Substitutions in a nanobody directed at an HNH endonuclease

The target was an HNH endonuclease from Chloroflexota, possibly a single domain of it: MKFKLIRPTLETPFHIDWAWFDRNHLNAESFVRGQLCYSCHQRFEKGLAVEEVDHIDPETGEVIRMDSLRESILAHCQMQPDYLAPDVPVMQAILRVFLANNNQPLTAVGLSQRLRRSDAETLLRLLTASGVQNGVVPVKL

The starting nanobody, numbered sequentially along its chain, was: QVQLQESGGGLVQAGGSLRLSCAASGSITSNNLVGWYRQAPGKQREFVAISGGDYTYYAGSVKGRFTISRDNAKNTVYLQMNSLEPEDTAVYYCNVVIGTEAYWGQGTQVTVSA

Predicted complex (target, then binder):
């Protein structure tokens, strides 16, 4: 008998499912652009191309291909003091956390620690209260 | 792709200690979730401990007695189990989440006698 998880729990990891945007006829690139800091947003408006670039994983040294929007967030925007400021709406802040960690899965506990403005049970309820928001879904265990 | 191999299980008397190890065949970064789960006979697999880069979380029944740790340079995850109770008897599985994939070991038996 396989273990059957009916509802997510505090140990359930979540991540962005990029395919969710396609299934819902949404432009994932637009959502990512919305998370850029002001200076990076200006660079892309002034003609910096959205293209694949190399990103070096700082822990393993592995070269990872990713688009220049996501790379800008990893390399710059996440370090800005307003990136996870309290006035960022919670579901947008969750999206920003996953963009900053290269979409590595996090539980509601991990999200709560990074956001420091909602407890894990509150975040779990928000992540599960209604339909999927910003593509954030449980990882299939 | 990534293979996990648990070791360190065995038979121990109540009050004793064991240290479980889980060796991974691939690289583990500090951001990858690592964890331990267990399954006792006739029960569903249950959560024991999980560690993501900046947090650690334990099941209430093991908090204060068990410690998850890792050595990313050796691609190894550990579970230090102290003050073992007969209720801790189970097969223990390690788990690592890399990207969108969850990898599981084959399990190691821990038996705690009264």
């Amino acid at each position: 008998m396989k273990f059957k998880l009916i509802r997510p729990t505090l140990e359930t990891p979540f991540h962005i499912d990029w395919a969710w945007f396609d299934r819902n006829h949404l432009n994932a690139e637009s959502f990512v652009r919305g998370q850029l800091c002001y200076s990076c947003h200006q660079r892309f408006e002034k003609g910096l191309a959205v293209e694949e670039v190399d990103h070096i994983d700082p822990e393993t040294g592995e070269v990872i291909r990713m688009d220049s929007l996501r790379e800008s967030i990893l390399a710059h925007c996440q370090m800005q003091p307003d990136y996870l400021a309290p006035d960022v709406p919670v579901m947008q802040a969750i999206l920003r956390v996953f963009l900053a960690n290269n979409n590595q899965p996090l539980t509601a506990v991990g999200l709560s620690q990074r956001l420091r403005r909602s407890d894990a049970e509150t975040l779990l309820r928000l992540l599960t209260a209604s339909g999927v928001q910003n593509g954030v879904v449980p990882v299939k265990l | 792709q990534v293979q996990l191999q648990e070791s360190g299980g065995g038979l121990v008397q109540a009050g004793g200690s064991l240290r479980l190890s889980c060796a991974a065949s691939g690289s583990i970064t500090s951001n990858n979730l690592v964890g331990w789960y267990r399954q006792a006979p006739g029960k569903q697999r249950e959560f024991v401990a999980i560690s993501g880069g900046d947090y650690t979380y334990y099941a209430g029944s093991v908090k204060g007695r068990f410690t998850i740790s890792r050595d990313n340079a050796k691609n190894t995850v550990y579970l230090q189990m102290n003050s073992l109770e007969p209720e801790d008897t189970a097969v223990y599985y390690c788990n690592v989440v890399i990207g969108t994939e969850a990898y599981w070991g084959q399990g190691t038996q821990v038996t705690v006698s009264a």

Every structure and outcome described here came from a model's prediction, and none from an experiment.

1. Proline in place of Asn31, in the nanobody's CDR1 loop, was expected to weaken binding relative to the starting design. Asn31 had rested against the target's Gln104, whereas the candidate could not be placed on the target with confidence. Proline restricts the backbone and removes its amide hydrogen, so it may have distorted the loop.

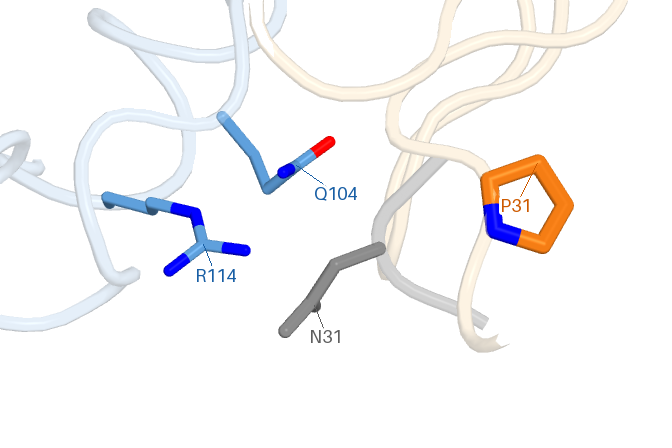
Proline (orange) in place of Asn31 (gray), overlaid on the earlier pose, with target residues Gln104 and Arg114 (blue). The close-ups each come from a single predicted structure, whose polar contacts are dashed; the discussion ignores those that don't recur across predictions.

2. A variant with arginine in place of Asp54, in CDR2, was built from the running best, and it was predicted to be the weaker binder. Asp54 had formed a salt bridge with the target's Arg114 and a backbone hydrogen bond to Gln113. No reliable complex emerged, but reversing the charge plausibly turned attraction to Arg114 into repulsion.

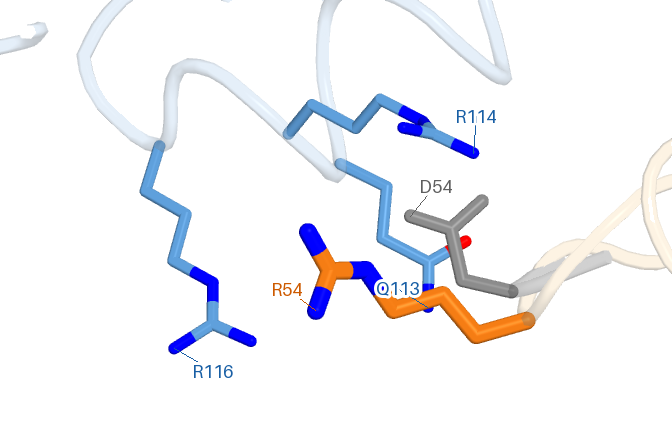
Arginine in place of Asp54, overlaid on the earlier pose, with target Gln113, Arg114 and Arg116.

3. The sequence containing asparagine in place of Asp54 was computed to bind more loosely. Its position on the target was uncertain. Asparagine keeps nearly the shape of aspartate without the charge, which suggested that pairing with the target's Arg114 mattered in the starting design.

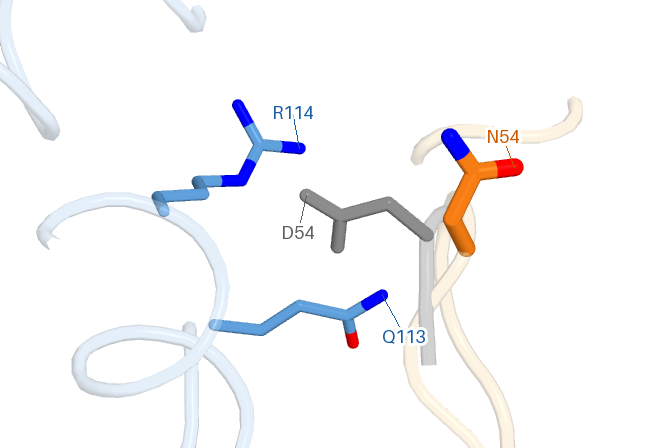
Asparagine in place of Asp54, overlaid on the earlier pose, with target Gln113 and Arg114.

4. The predicted consequence of glutamate in place of Ser27, together with leucine in place of Tyr55, was weakened binding. Ser27, in CDR1, had only grazed the target's Glu62. Tyr55, in CDR2, had lain against the target's Thr107, Val109, Gly110 and Gln113, with hydrogen bonds to the side chain and backbone of Thr107 and from its own backbone to Gln113. The candidate had no dependable pose. Either a negative charge near Glu62 or the missing ring could have been responsible.

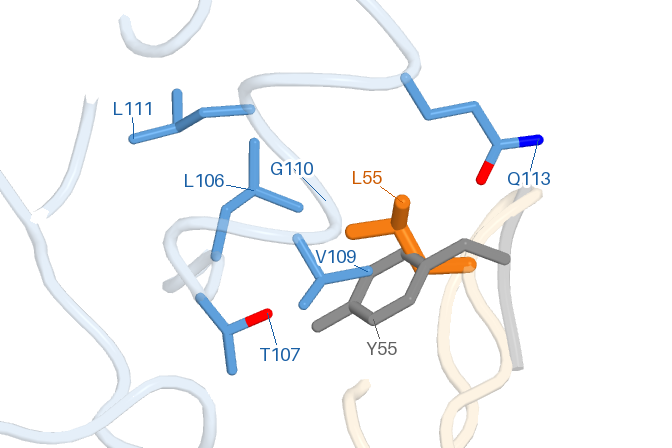
Leucine in place of Tyr55, overlaid on the earlier pose, with target Thr107, Val109, Gly110 and Gln113.

5. When leucine was introduced in place of Tyr55 alone, the complex was predicted to be weaker. Its geometry was again unresolved, so this substitution was harmful even without Glu27. Leucine is hydrophobic but has neither a flat ring nor a hydroxyl, and it probably could not reproduce the fit against the target's Thr107 and the adjoining helix.

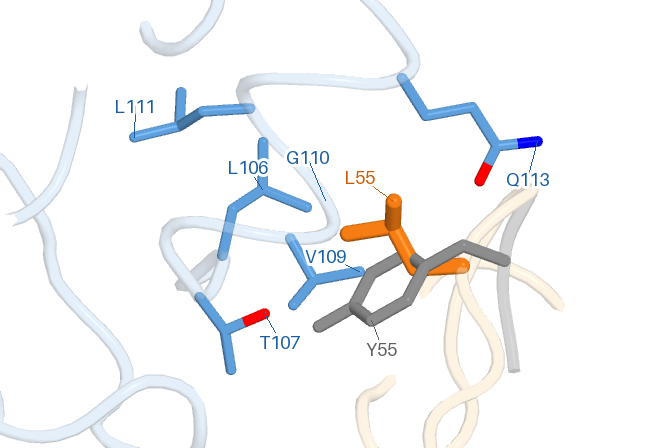
Leucine alone in place of Tyr55, overlaid on the earlier pose, with target Leu106, Thr107, Val109 and Gly110.

6. Isoleucine in place of Val97, in CDR3, was expected to improve binding greatly. Valine had packed against the target's Pro105, while isoleucine kept that contact and also reached Pro13 and Leu141. Both side chains branch at the beta carbon, so the extra carbon apparently filled nonpolar space while asking little of the backbone. This candidate became the running best.

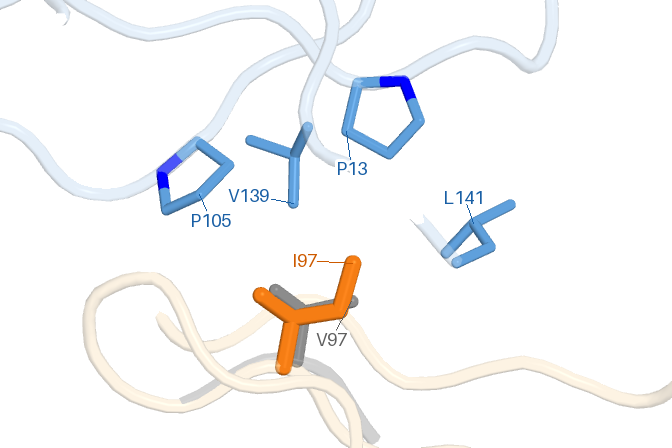
Isoleucine in place of Val97, with target Pro13, Pro105, Val139 and Leu141.

7. A variant with proline in place of Thr100, in CDR3, was built from the running best, and it was by far the weaker binder in the prediction. Thr100 had leaned on the target's His15, and the candidate found no well-defined placement. Proline may have forced a turn that did not suit CDR3, although loss of the threonine contact could also have contributed.

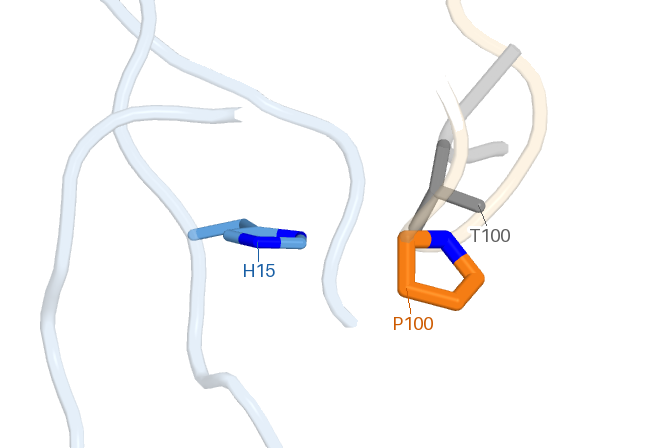
Proline in place of Thr100, with target His15.

8. The sequence containing aspartate in place of Gly99 was modelled as binding much more loosely. This CDR3 glycine had only brushed the target's Gln104 and Pro105, and the candidate gave no trustworthy complex, so contacts explained little. The loop may have needed a conformation open only to glycine, or lacked room for a charged side chain.

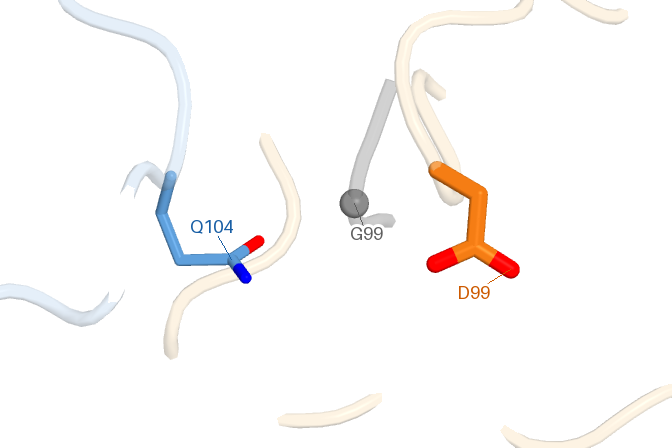
Aspartate in place of Gly99, with target Gln104.

9. The computed consequence of tyrosine in place of both Leu33 and Asp54 was greatly weakened binding. Leu33, in CDR1, had sat against the target's Pro13 and Pro105, and Asp54 had still been paired with Arg114. No convincing arrangement was found for the candidate. A ring at position 33 may have crowded the prolines, and a neutral one at 54 could not form the salt bridge, but the effects were not separable.

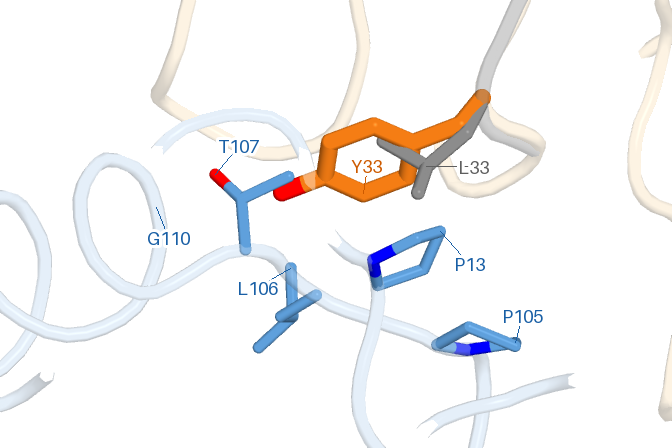
Tyrosine in place of Leu33, overlaid on the earlier pose, with target Pro13, Pro105 and Leu106.

10. When glycine was introduced in place of Tyr57, in CDR2, the predicted complex was far weaker. The tyrosine had covered the target's Leu10 and Val109, and without it the nanobody could not be positioned reliably. Removing the side chain presumably left that hydrophobic patch bare and may also have loosened the nanobody's backbone.

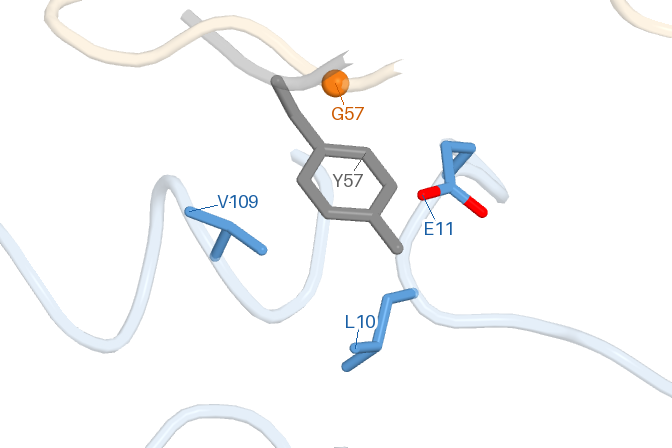
Glycine in place of Tyr57, with target Leu10, Glu11 and Val109.

11. Glutamine in place of Asn95, at the base of CDR3, was expected to weaken binding severely. Asn95 had made only glancing contact with the target's Leu141, and the candidate's binding mode remained uncertain. One possibility was that the longer side chain pushed a polar amide toward a nonpolar surface that offered it no hydrogen-bonding partner.

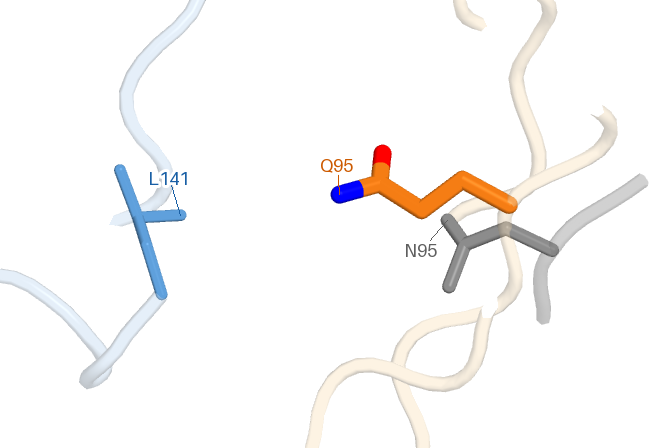
Glutamine in place of Asn95, with target Leu141.

12. A variant with leucine in place of Ile97 was built from the running best, and it was computed to be much the weaker binder. Ile97 had spanned the target's Pro13, Pro105 and Leu141, whereas leucine yielded no secure pose. Because the two residues are isomers, the position appeared to depend on shape, probably the beta branch shared by valine and isoleucine, as well as on hydrophobicity.

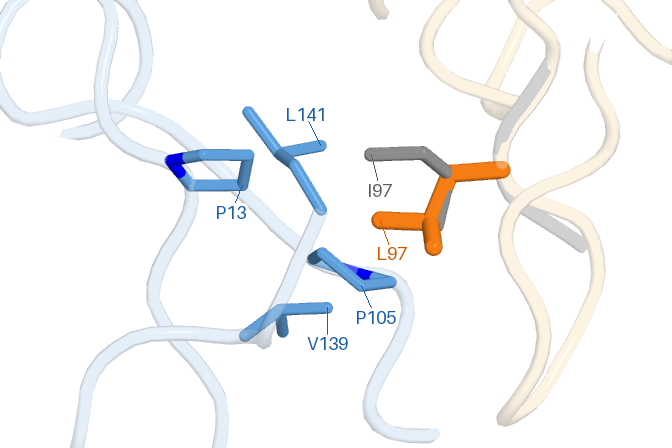
Leucine in place of Ile97, overlaid on the earlier pose, with target Pro13, Pro105, Val139 and Leu141.

13. The sequence containing histidine in place of Tyr55 was predicted to bind far more loosely. In the running best, Tyr55 had hydrogen-bonded to the target's Thr107 and packed against it, Val109 and Gly110. The candidate could not be confidently placed. Histidine is aromatic and can form hydrogen bonds, but its smaller, more polar ring probably lacked the reach and surface of tyrosine.

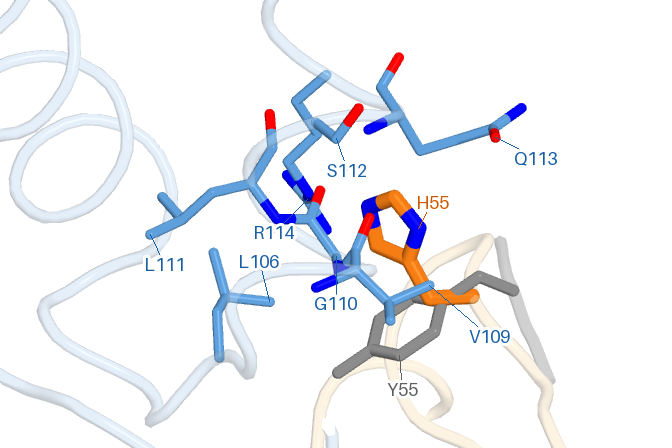
Histidine in place of Tyr55, overlaid on the earlier pose, with target Leu106, Val109, Gly110 and Gln113.

14. The modelled consequence of leucine in place of Asn95 was strengthened binding. Leucine settled against the target's Leu141, which asparagine had scarcely reached. Elsewhere, the nanobody's Tyr55 gained contact with Leu106 and lost its hydrogen bond to the Thr107 side chain, while Ile97 drew away from Leu141. Set beside the glutamine result, this suggested that a compact nonpolar residue suited the site better than an amide. The candidate, carrying Leu95 and Ile97, became the running best.

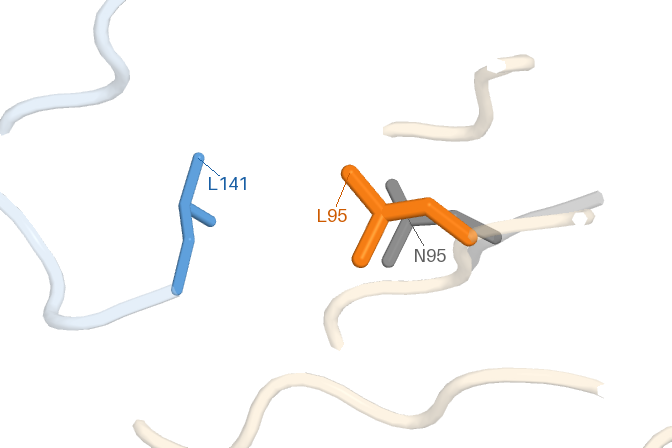
Leucine in place of Asn95, with target Leu141.

15. When tyrosine in place of Asn31 and isoleucine in place of Leu33 were introduced together, the predicted complex was tighter. Tyr31 kept the contact with the target's Gln104 and added packing and a hydrogen bond to Asp57. Ile33 stayed against the target's Pro13 and Pro105 and also met Leu106. The nanobody's Ile50 gained contact with Glu11, Ile97 shifted from Pro105 back to Leu141, and Leu95 lost its close fit to Leu141. The longer reach of tyrosine and the different branching of isoleucine may both have helped, but neither was tested alone. Both were carried into the new running best.

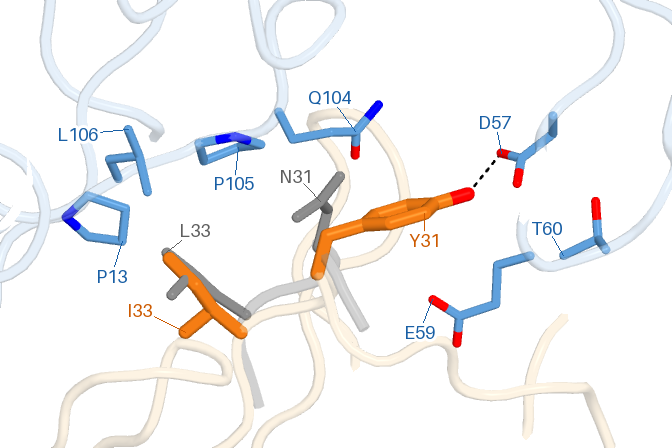
Tyrosine in place of Asn31 and isoleucine in place of Leu33, with target Pro13, Asp57, Gln104, Pro105 and Leu106.

16. Tyrosine in place of Leu95 was expected to weaken binding greatly. The ring packed against the target's Leu141, which Leu95 by then only skimmed, while the nanobody's Tyr31 lost its packing against Asp57. These modest changes did not account for so large a loss. The ring may have been too bulky for the base of CDR3.

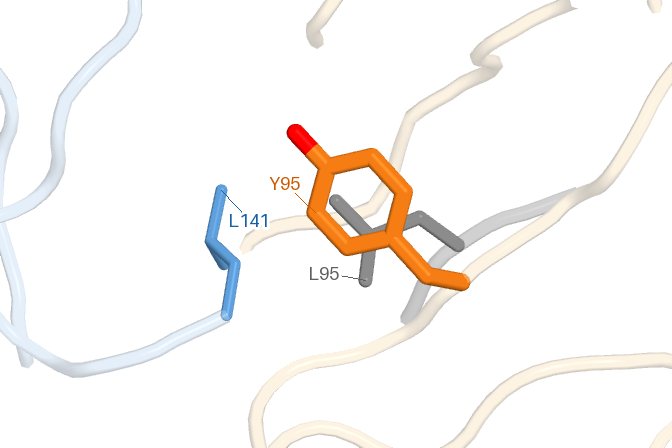
Tyrosine in place of Leu95, with target Leu141.

17. A variant with tyrosine in place of Thr29, in CDR1, was built from the running best, and it was predicted to be neither appreciably stronger nor weaker. Tyr29 retained threonine's contact with the target's Glu59 and extended to Thr60, but the nanobody's Tyr31 lost both its hydrogen bond and its packing with Asp57. Gain and loss within the loop seemed to cancel, and Thr29 was kept.

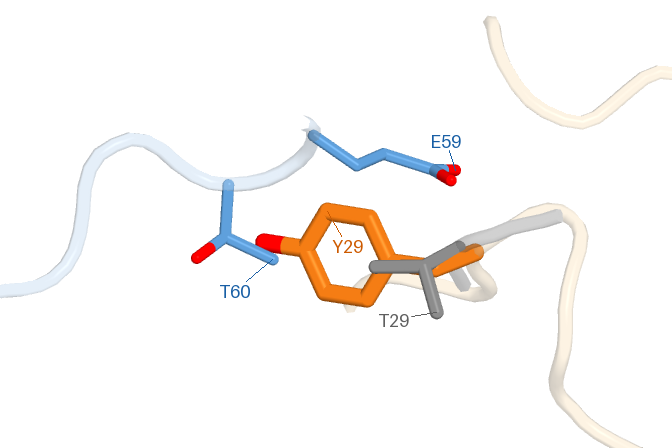
Tyrosine in place of Thr29, with target Glu59 and Thr60.

18. The sequence containing arginine in place of Tyr55 was computed to bind much more loosely. Tyr55 had lain across the target's Leu106, Thr107, Val109 and Gly110 while hydrogen-bonding to the Thr107 backbone. No reliable pose was obtained with arginine. A flexible, charged chain was probably a poor match for this largely nonpolar surface, especially with the target's Arg114 nearby.

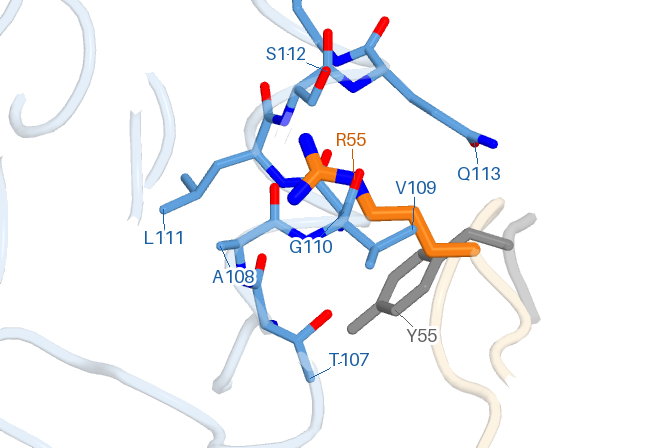
Arginine in place of Tyr55, overlaid on the earlier pose, with target Thr107, Val109, Gly110 and Arg114.

The best design overall was candidate 15, which differed from the start by Tyr31, Ile33, Leu95 and Ile97. It was predicted to bind far better than the starting nanobody, and its interface was modelled with confidence.

Its sequence was: QVQLQESGGGLVQAGGSLRLSCAASGSITSYNIVGWYRQAPGKQREFVAISGGDYTYYAGSVKGRFTISRDNAKNTVYLQMNSLEPEDTAVYYCLVIIGTEAYWGQGTQVTVSA

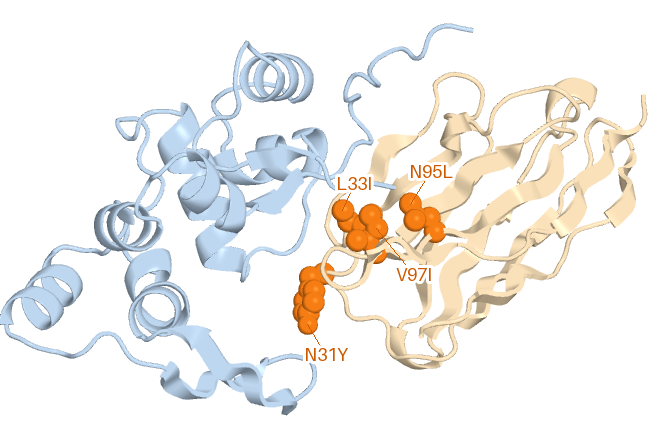
The whole final complex, with the target pale blue, the nanobody pale orange and the substituted side chains as orange spheres.

Against this target, the predictions favored aliphatic side chains of closely matched shape around its Pro13, Pro105, Leu106 and Leu141. On the binder, that meant isoleucine at 97, leucine at 95 and isoleucine at 33, the last tested only alongside Tyr31. They also favored tyrosine at 55, to cover the target from Leu106 to Gly110 and hydrogen-bond to the Thr107 backbone, and tyrosine at 57, over the target's Leu10, Glu11 and Val109. The binder's Tyr31 and Ser30 supplied hydrogen bonds to the acidic Asp57 and Glu59, and its Thr100 met His15. Its Phe47 and Ile50 against Glu11, and Ala102 and Trp104 against Leu141, extended the interface but were never varied.

The predictions disfavored leucine, histidine or arginine at binder position 55, glycine at 57, leucine at 97, glutamine or tyrosine at 95, proline at 31 or 100, and aspartate at 99. They supported keeping Asp54, although its salt bridge was no longer among the final contacts. Added contact did not by itself improve predicted binding, and a larger side chain appeared to help only where its shape and polarity suited the site.